Engineer: How does a nanobody grip a site where greasy side chains sit among charges and exposed backbone? The target is a glutaredoxin family protein from Mycobacterium.

Target sequence: MTPSAPRSGRRQVELLTRDGCAICLRVHAQLAELSRELGFELVSTDVDAAAAAGNAGLRAEFGDRLPVILLDGREHSYWEVDEARLRADLAG

Starting nanobody: QLQLVESGGGLVQAGGSMRLSCAASGTITNYIMGWHRQAPGKQRELVALIGRGATRYDDSVKGRFTISRDNTKNTVYLQMNSLKVEDTAVYYCAALDYDMEAEQYWGQGTQVTVSS

Predicted starting complex, target first:
Amino acid sequence: MTPSAPRSGRRQVELLTRDGCAICLRVHAQLAELSRELGFELVSTDVDAAAAAGNAGLRAEFGDRLPVILLDGREHSYWEVDEARLRADLAG
Amino acid sequence: QLQLVESGGGLVQAGGSMRLSCAASGTITNYIMGWHRQAPGKQRELVALIGRGATRYDDSVKGRFTISRDNTKNTVYLQMNSLKVEDTAVYYCAALDYDMEAEQYWGQGTQVTVSS
């Protein structure tokens, strides 16, 4: 069995969202700009779509406070980007 | 347009307590409500936010400040305990529109001054 190529060392920021969420759109735009500046991978996940596809865990855990920003799979902030802390965590 | 009016600020000694109120001109149920503050010469910074089922606090105020809301009175509160001189700032109430409109509303602010 041939192993997959090693994944990149890029950090991942995941934005958990919901359709019809104006704050989610603003946070996404801010993170997209930061992604270009800081070089992290930005992924957006609609929690209702994930639940419909068989993964209801994100909605169950985070659905009461969207948008949620995850850094490498762990909750980093919600409703607003904590830009100072995100920059610090990405540097270290 | 939602109008927000802060009250309850003033002068307090370090270690003391103070409660801020924010009266809204309309229904706040669907907003994420919050408090930000701005000290002289600094940028406005987050203090606390409250949504439908959750709260968020800046690390500098955790354990000392409590945000709460009364949707029937269209009012948001910030209880501030164990106040420090570095809490001195103008405190602003904010409303973040969760729905399709990407608007933020701000009050005019209330001064909190903590003396040693």

Analyst: It has to cover the nonpolar groups without leaving polar ones unpaired. Every structure and binding outcome here is predicted, not measured. Numbering runs sequentially along each chain, not by an antibody scheme. Initially, the binder's CDR2 meets target Tyr78, Trp79 and Glu80, while CDR3 meets target Cys21, Ala22, Ile23 and Arg26.

Engineer: Would I32M/T55P tighten or loosen the grip?

Analyst: Loosen it, by prediction, so the start stands. Ile32 in CDR1 lies against target Ile23 and Trp79, and the backbone of Thr55 in CDR2 hydrogen-bonds to target Tyr78. The variant cannot be placed reliably. Proline may disturb that backbone pairing, but neither swap can be blamed alone.

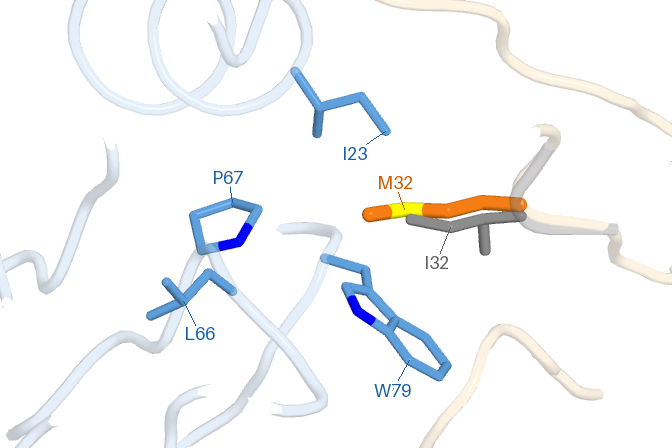
I32M laid onto the earlier pose, with the old side chain gray, the new one orange, and target Ile23, Leu66, Pro67 and Trp79 blue. The close-ups each come from a single predicted structure, whose polar contacts are dashed; some don't hold up in repeat predictions, and the text doesn't count them.

Engineer: Might D99Y be expected to bind more poorly?

Analyst: No; better binding is predicted, and the swap stays. Either residue at this CDR3 position only grazes target Gly20, with tyrosine also brushing Ala22. Binder Ala102 gains a backbone hydrogen bond to target Arg26, while binder Ile32 loses its packing on target Ile23. The benefit may lie in how the loop settles.

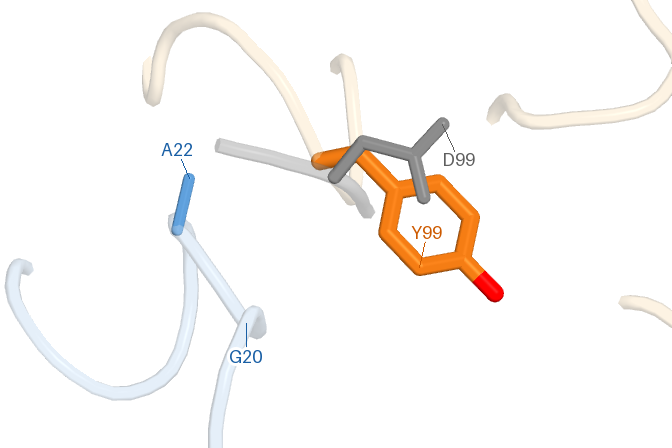
D99Y beside target Gly20 and Ala22.

Engineer: Comment on whether G51F/Q104E favours or disfavours binding.

Analyst: It favours predicted binding, and both swaps carry forward. In CDR2, Phe51 rests against target Trp79, which glycine scarcely reached. In CDR3, Glu104 trades glutamine's hydrogen bond to target Glu80 for a salt bridge with target Arg26, still packing against it. Binder Ile32 also regains target Ile23. Aromatic packing and charge pairing could each help, but their shares are unknown.

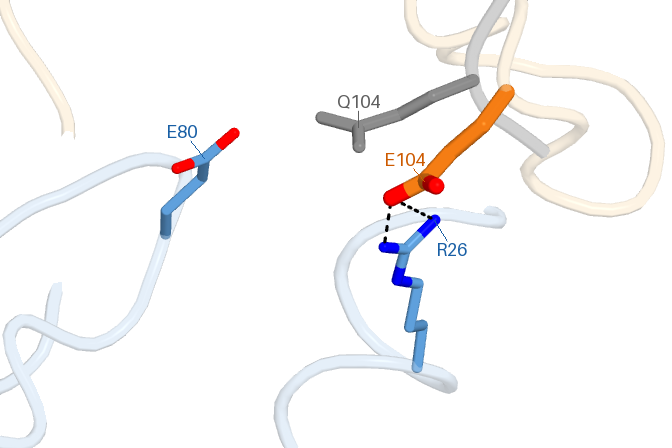
Q104E with target Arg26 and Glu80.

Engineer: Does Y98M strengthen or weaken the hold?

Analyst: It weakens the modelled hold greatly and is dropped. Tyr98 in CDR3 packs against target Cys21 and Ile23 and hydrogen-bonds to the backbone of target Leu66. Methionine keeps the Ile23 packing and the backbone bonds to target Ala22 and Ile23, but loses Cys21 and Leu66, probably for want of a ring and hydroxyl.

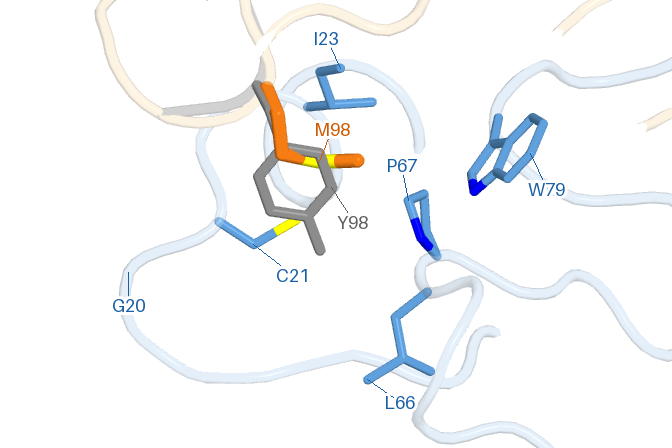
Y98M among target Gly20, Cys21, Ile23, Leu66, Pro67 and Trp79.

Engineer: Should we expect poorer binding from M33T?

Analyst: No; it is expected to bind better, and becomes the best design so far. Neither residue at this CDR1 position keeps steady contact with the target, so contacts do not explain the gain.

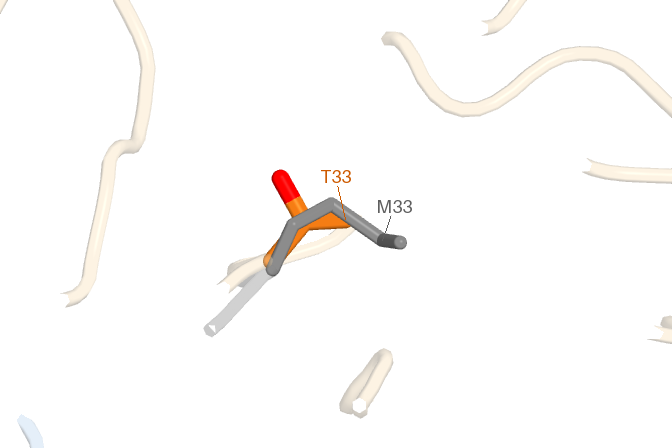
M33T, with no target residue near enough to draw.

Engineer: Does Y98L/Y99D favour or disfavour binding?

Analyst: It strongly disfavours computed binding, so both tyrosines stay. Binder Tyr98, which now also packs against target Leu66, gives way to a leucine that merely skims target Gly20 through Ile23, without the hydrogen bonds. Binder Asp99 just brushes target Ala22, and binder Ala102 stops packing against target Arg26. The lost contacts point toward position 98, though either swap may contribute.

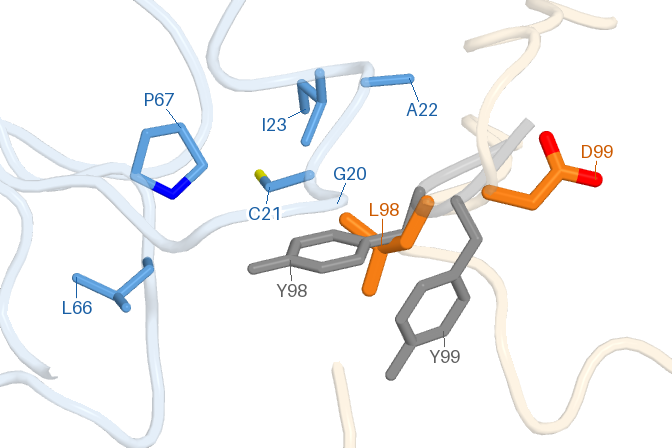
Y98L/Y99D with target Gly20, Cys21, Ala22, Ile23, Leu66 and Pro67.

Engineer: Would Y99D alone tighten or loosen the grip?

Analyst: Loosen it, the prediction says. Both residues make only glancing contact with target Gly20 and Ala22, leaving the cause unclear. Tyrosine again beats aspartate here and stays.

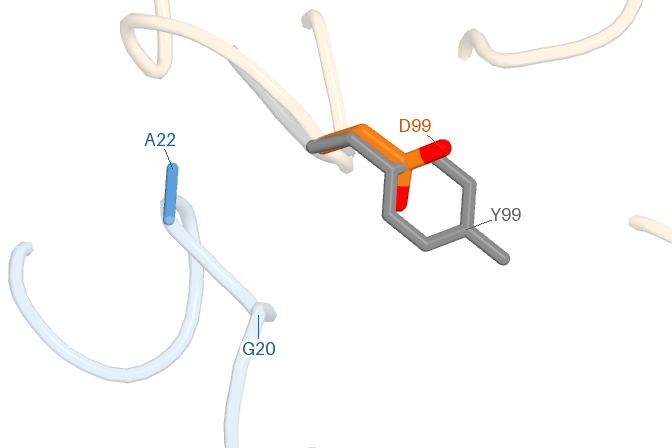
Y99D beside target Gly20 and Ala22.

Engineer: Might E101T bind more poorly?

Analyst: No; predicted binding improves, and the swap is kept. This CDR3 residue hardly meets target Ala22 before or after. Removing a charge at the rim might help, but no new contact accounts for the result.

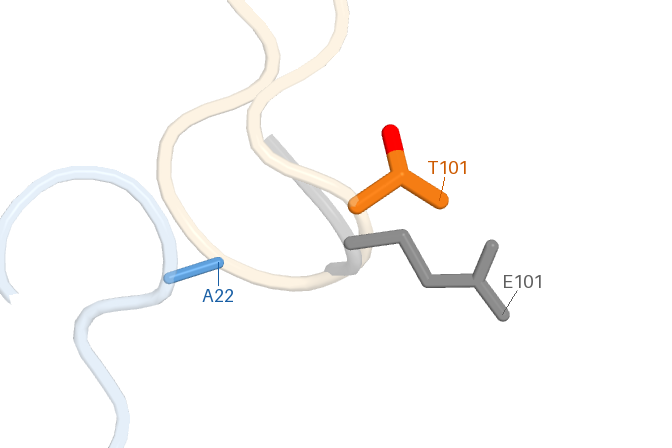
E101T beside target Ala22.

Engineer: Comment on whether L49K helps or hinders binding.

Analyst: It hinders predicted binding severely and is set aside. Leu49 in CDR2 lies against target Trp79 and Glu80. Lysine keeps the Trp79 contact and forms a salt bridge with Glu80, as does binder Arg56. However, the binder's framework His36 loses its hydrogen bond to Glu80, Arg56 loses its bond to that residue's backbone, and binder Glu104 stops packing against target Arg26. The new charge pairs apparently cannot repay the disruption.

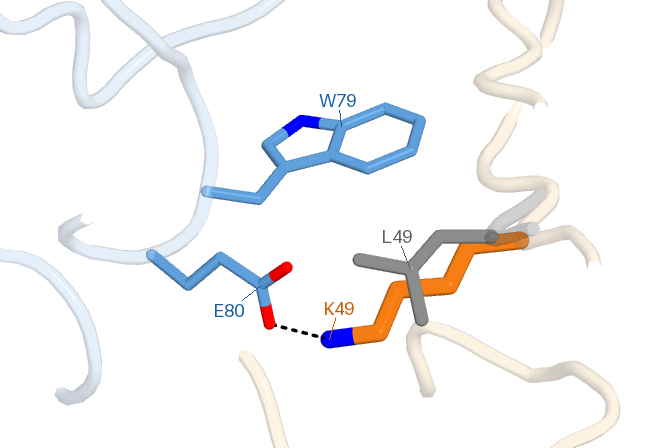
L49K with target Trp79 and Glu80.

Engineer: Is the grip tighter or looser with Y98S?

Analyst: Far looser, as modelled, so Tyr98 remains. Serine only grazes target Cys21, Ala22 and Ile23, losing tyrosine's packing and hydrogen bonds. Even the backbone bonds go, suggesting that the side chain helps seat the loop. Binder Asp58 also comes near the like-charged target Asp82.

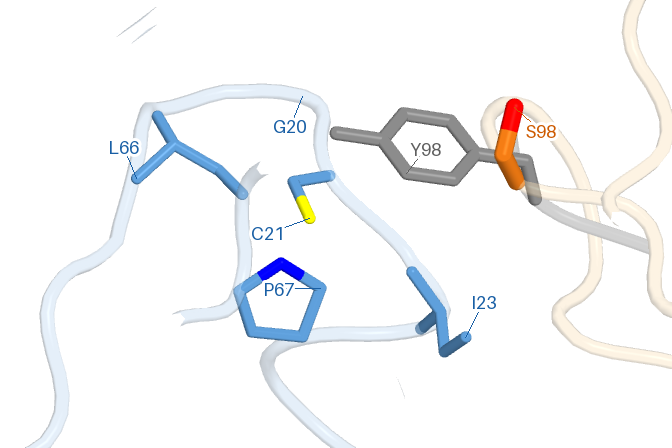
Y98S among target Gly20, Cys21, Ile23, Leu66 and Pro67.

Engineer: Might Y98F be expected to bind less well?

Analyst: Yes, poorer binding is expected, and it is not kept. Phenylalanine preserves the packing on target Cys21 and Ile23 and the backbone bonds to Ala22 and Ile23, but loses both the packing and the hydrogen bond at target Leu66. The penalty is smaller than with methionine or serine, suggesting that ring and hydroxyl each contribute.

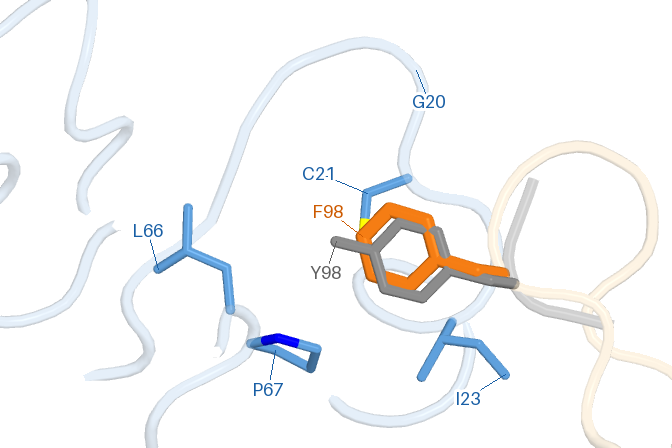
Y98F among target Gly20, Cys21, Ile23, Leu66 and Pro67.

Engineer: Is F51Y favourable or unfavourable?

Analyst: Unfavourable for predicted binding, so Phe51 stays. Both rings rest on target Trp79, and the contacts do not separate them. The added hydroxyl may shed water without finding a partner.

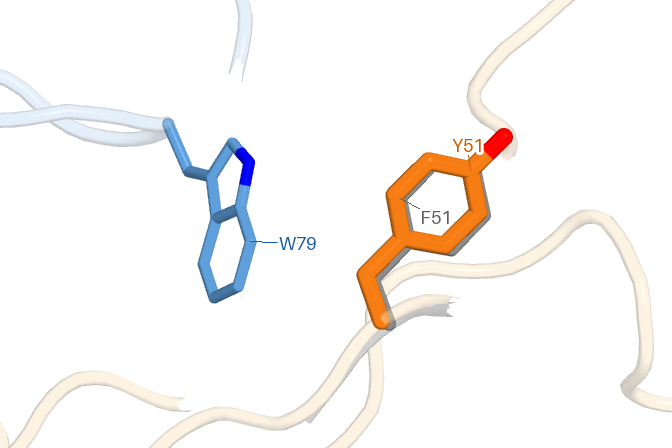
F51Y beside target Trp79.

Engineer: Would L49V tighten or loosen the hold?

Analyst: Loosen it sharply, by prediction, so leucine is retained. The shorter valine still reaches target Trp79 but not Glu80, and binder His36 again loses its hydrogen bond to Glu80. Together with the lysine design, this suggests that leucine's shape supports that polar pairing.

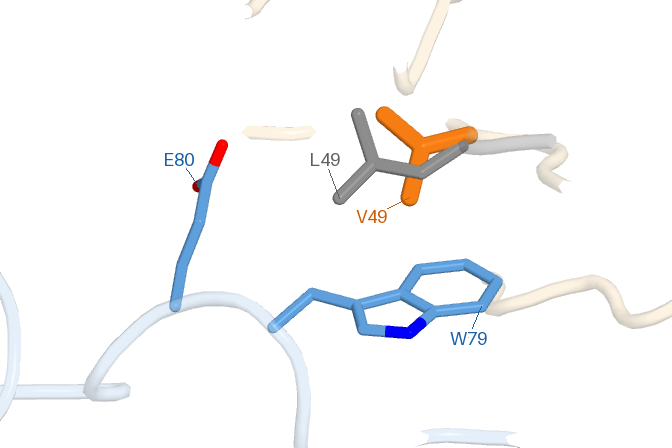
L49V with target Trp79 and Glu80.

Engineer: Might the I32L design bind more poorly?

Analyst: No; similar binding is expected, and the best design so far keeps Ile32. Leucine holds on to target Trp79 but gives up target Ile23, so that particular contact seems dispensable.

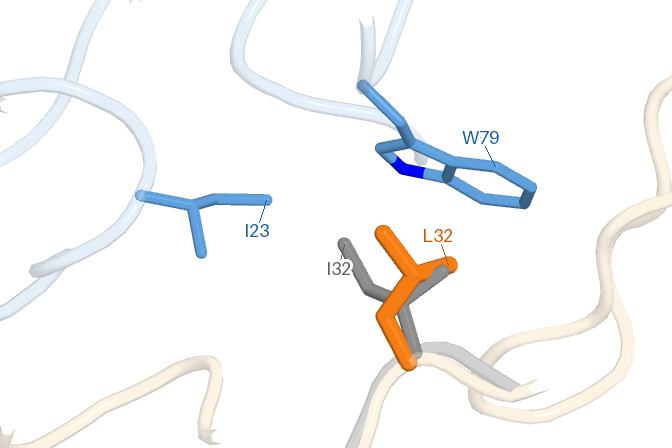
I32L with target Ile23 and Trp79.

Engineer: Comment on whether M100T favours or disfavours binding.

Analyst: It disfavours computed binding, and Met100 stays. Both residues at this CDR3 position merely brush target Ala22, so the contacts offer no explanation.

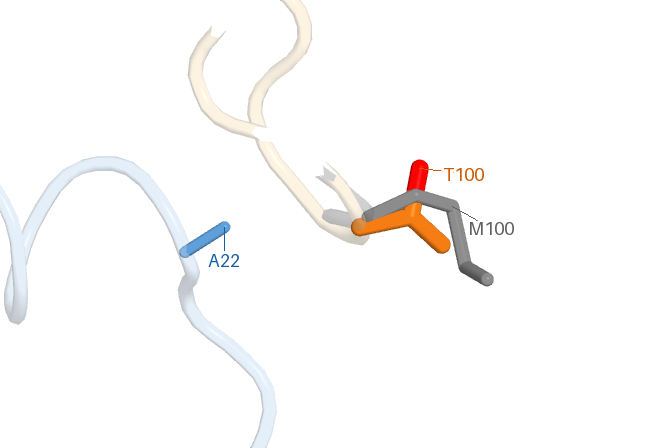
M100T beside target Ala22.

Engineer: Would L49K/Y99G firm up or relax the grip?

Analyst: Relax it greatly, as modelled, and neither swap is kept. Binder Lys49 and Arg56 again form salt bridges with target Glu80, while binder His36 loses its bond there. Arg56 also loses its packing on target Trp79 and its bond to the target's Tyr78 backbone. Binder Gly99, like tyrosine, only skims the surface. L49K is very costly alone, so glycine's share is uncertain.

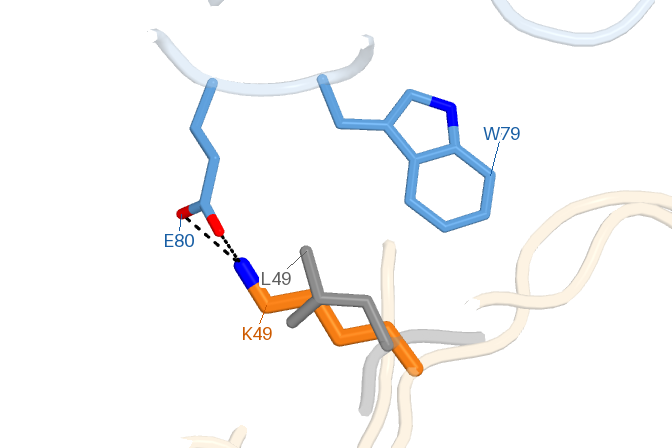
L49K in the double swap, with target Trp79 and Glu80.

Engineer: Is poorer binding expected from I32V/R56S?

Analyst: Yes, far poorer binding is predicted, in a different pose. Binder Ile32 had packed against target Ile23 and Trp79. Binder Arg56 had lain along target Tyr78 and Trp79, bonding to the backbones of Tyr78 and Glu80. Now Val32 just grazes target His28, and Ser56 target Ala22, Leu25 and Arg26. The shorter side chains may fail to anchor the original pose, though their effects cannot be separated.

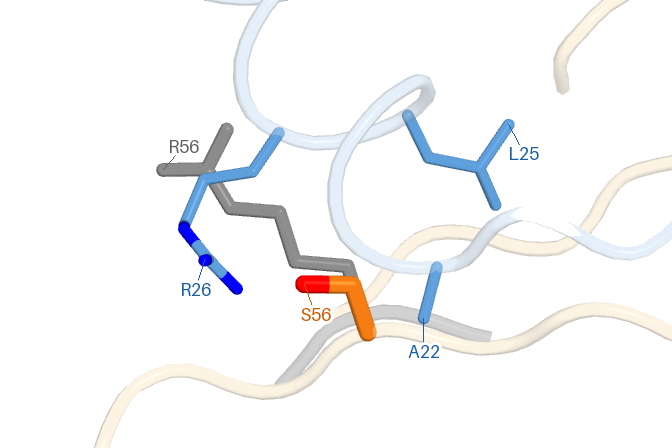
R56S, with the old binder laid onto the new pose, near target Ala22, Leu25 and Arg26.

Engineer: Which design ranks best overall?

Analyst: The one carrying M33T/G51F/D99Y/E101T/Q104E. It is predicted to bind far better than the start, with a confidently modelled interface.

Its sequence: QLQLVESGGGLVQAGGSMRLSCAASGTITNYITGWHRQAPGKQRELVALIFRGATRYDDSVKGRFTISRDNTKNTVYLQMNSLKVEDTAVYYCAALDYYMTAEEYWGQGTQVTVSS

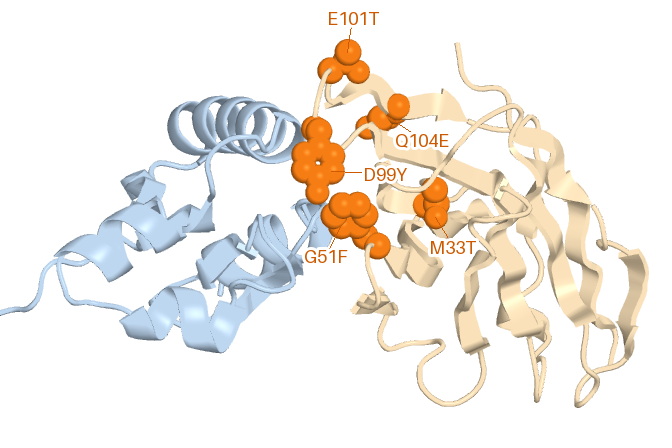
The whole final complex, target pale blue and binder pale orange, with side chains that differ from the start as orange spheres.

Engineer: What does this target want from a binder?

Analyst: The predictions favour two anchored patches. In one, binder Tyr98 supplies a ring for target Cys21 and Ile23, a hydroxyl for the Leu66 backbone, and backbone bonds to Ala22 and Ile23. Binder Leu96 and Ala102 add nonpolar packing, and acidic Glu104 pairs with target Arg26.

In the other, the binder's nonpolar Ile32, Leu49, Phe51 and Ala54 surround target Trp79. Binder Thr55 and Arg56 hydrogen-bond to the adjoining stretch, and binder His36 to target Glu80. Outside these patches, the predictions prefer binder Thr33, Tyr99, Met100 and Thr101, for reasons the contacts leave open.

They tolerate leucine at binder position 32, but disfavour replacing Tyr98, adding a hydroxyl to Phe51, and shortening Leu49 or making it lysine, even for a salt bridge. Changing Thr55 or Arg56 also looks risky, though that evidence comes only from paired swaps.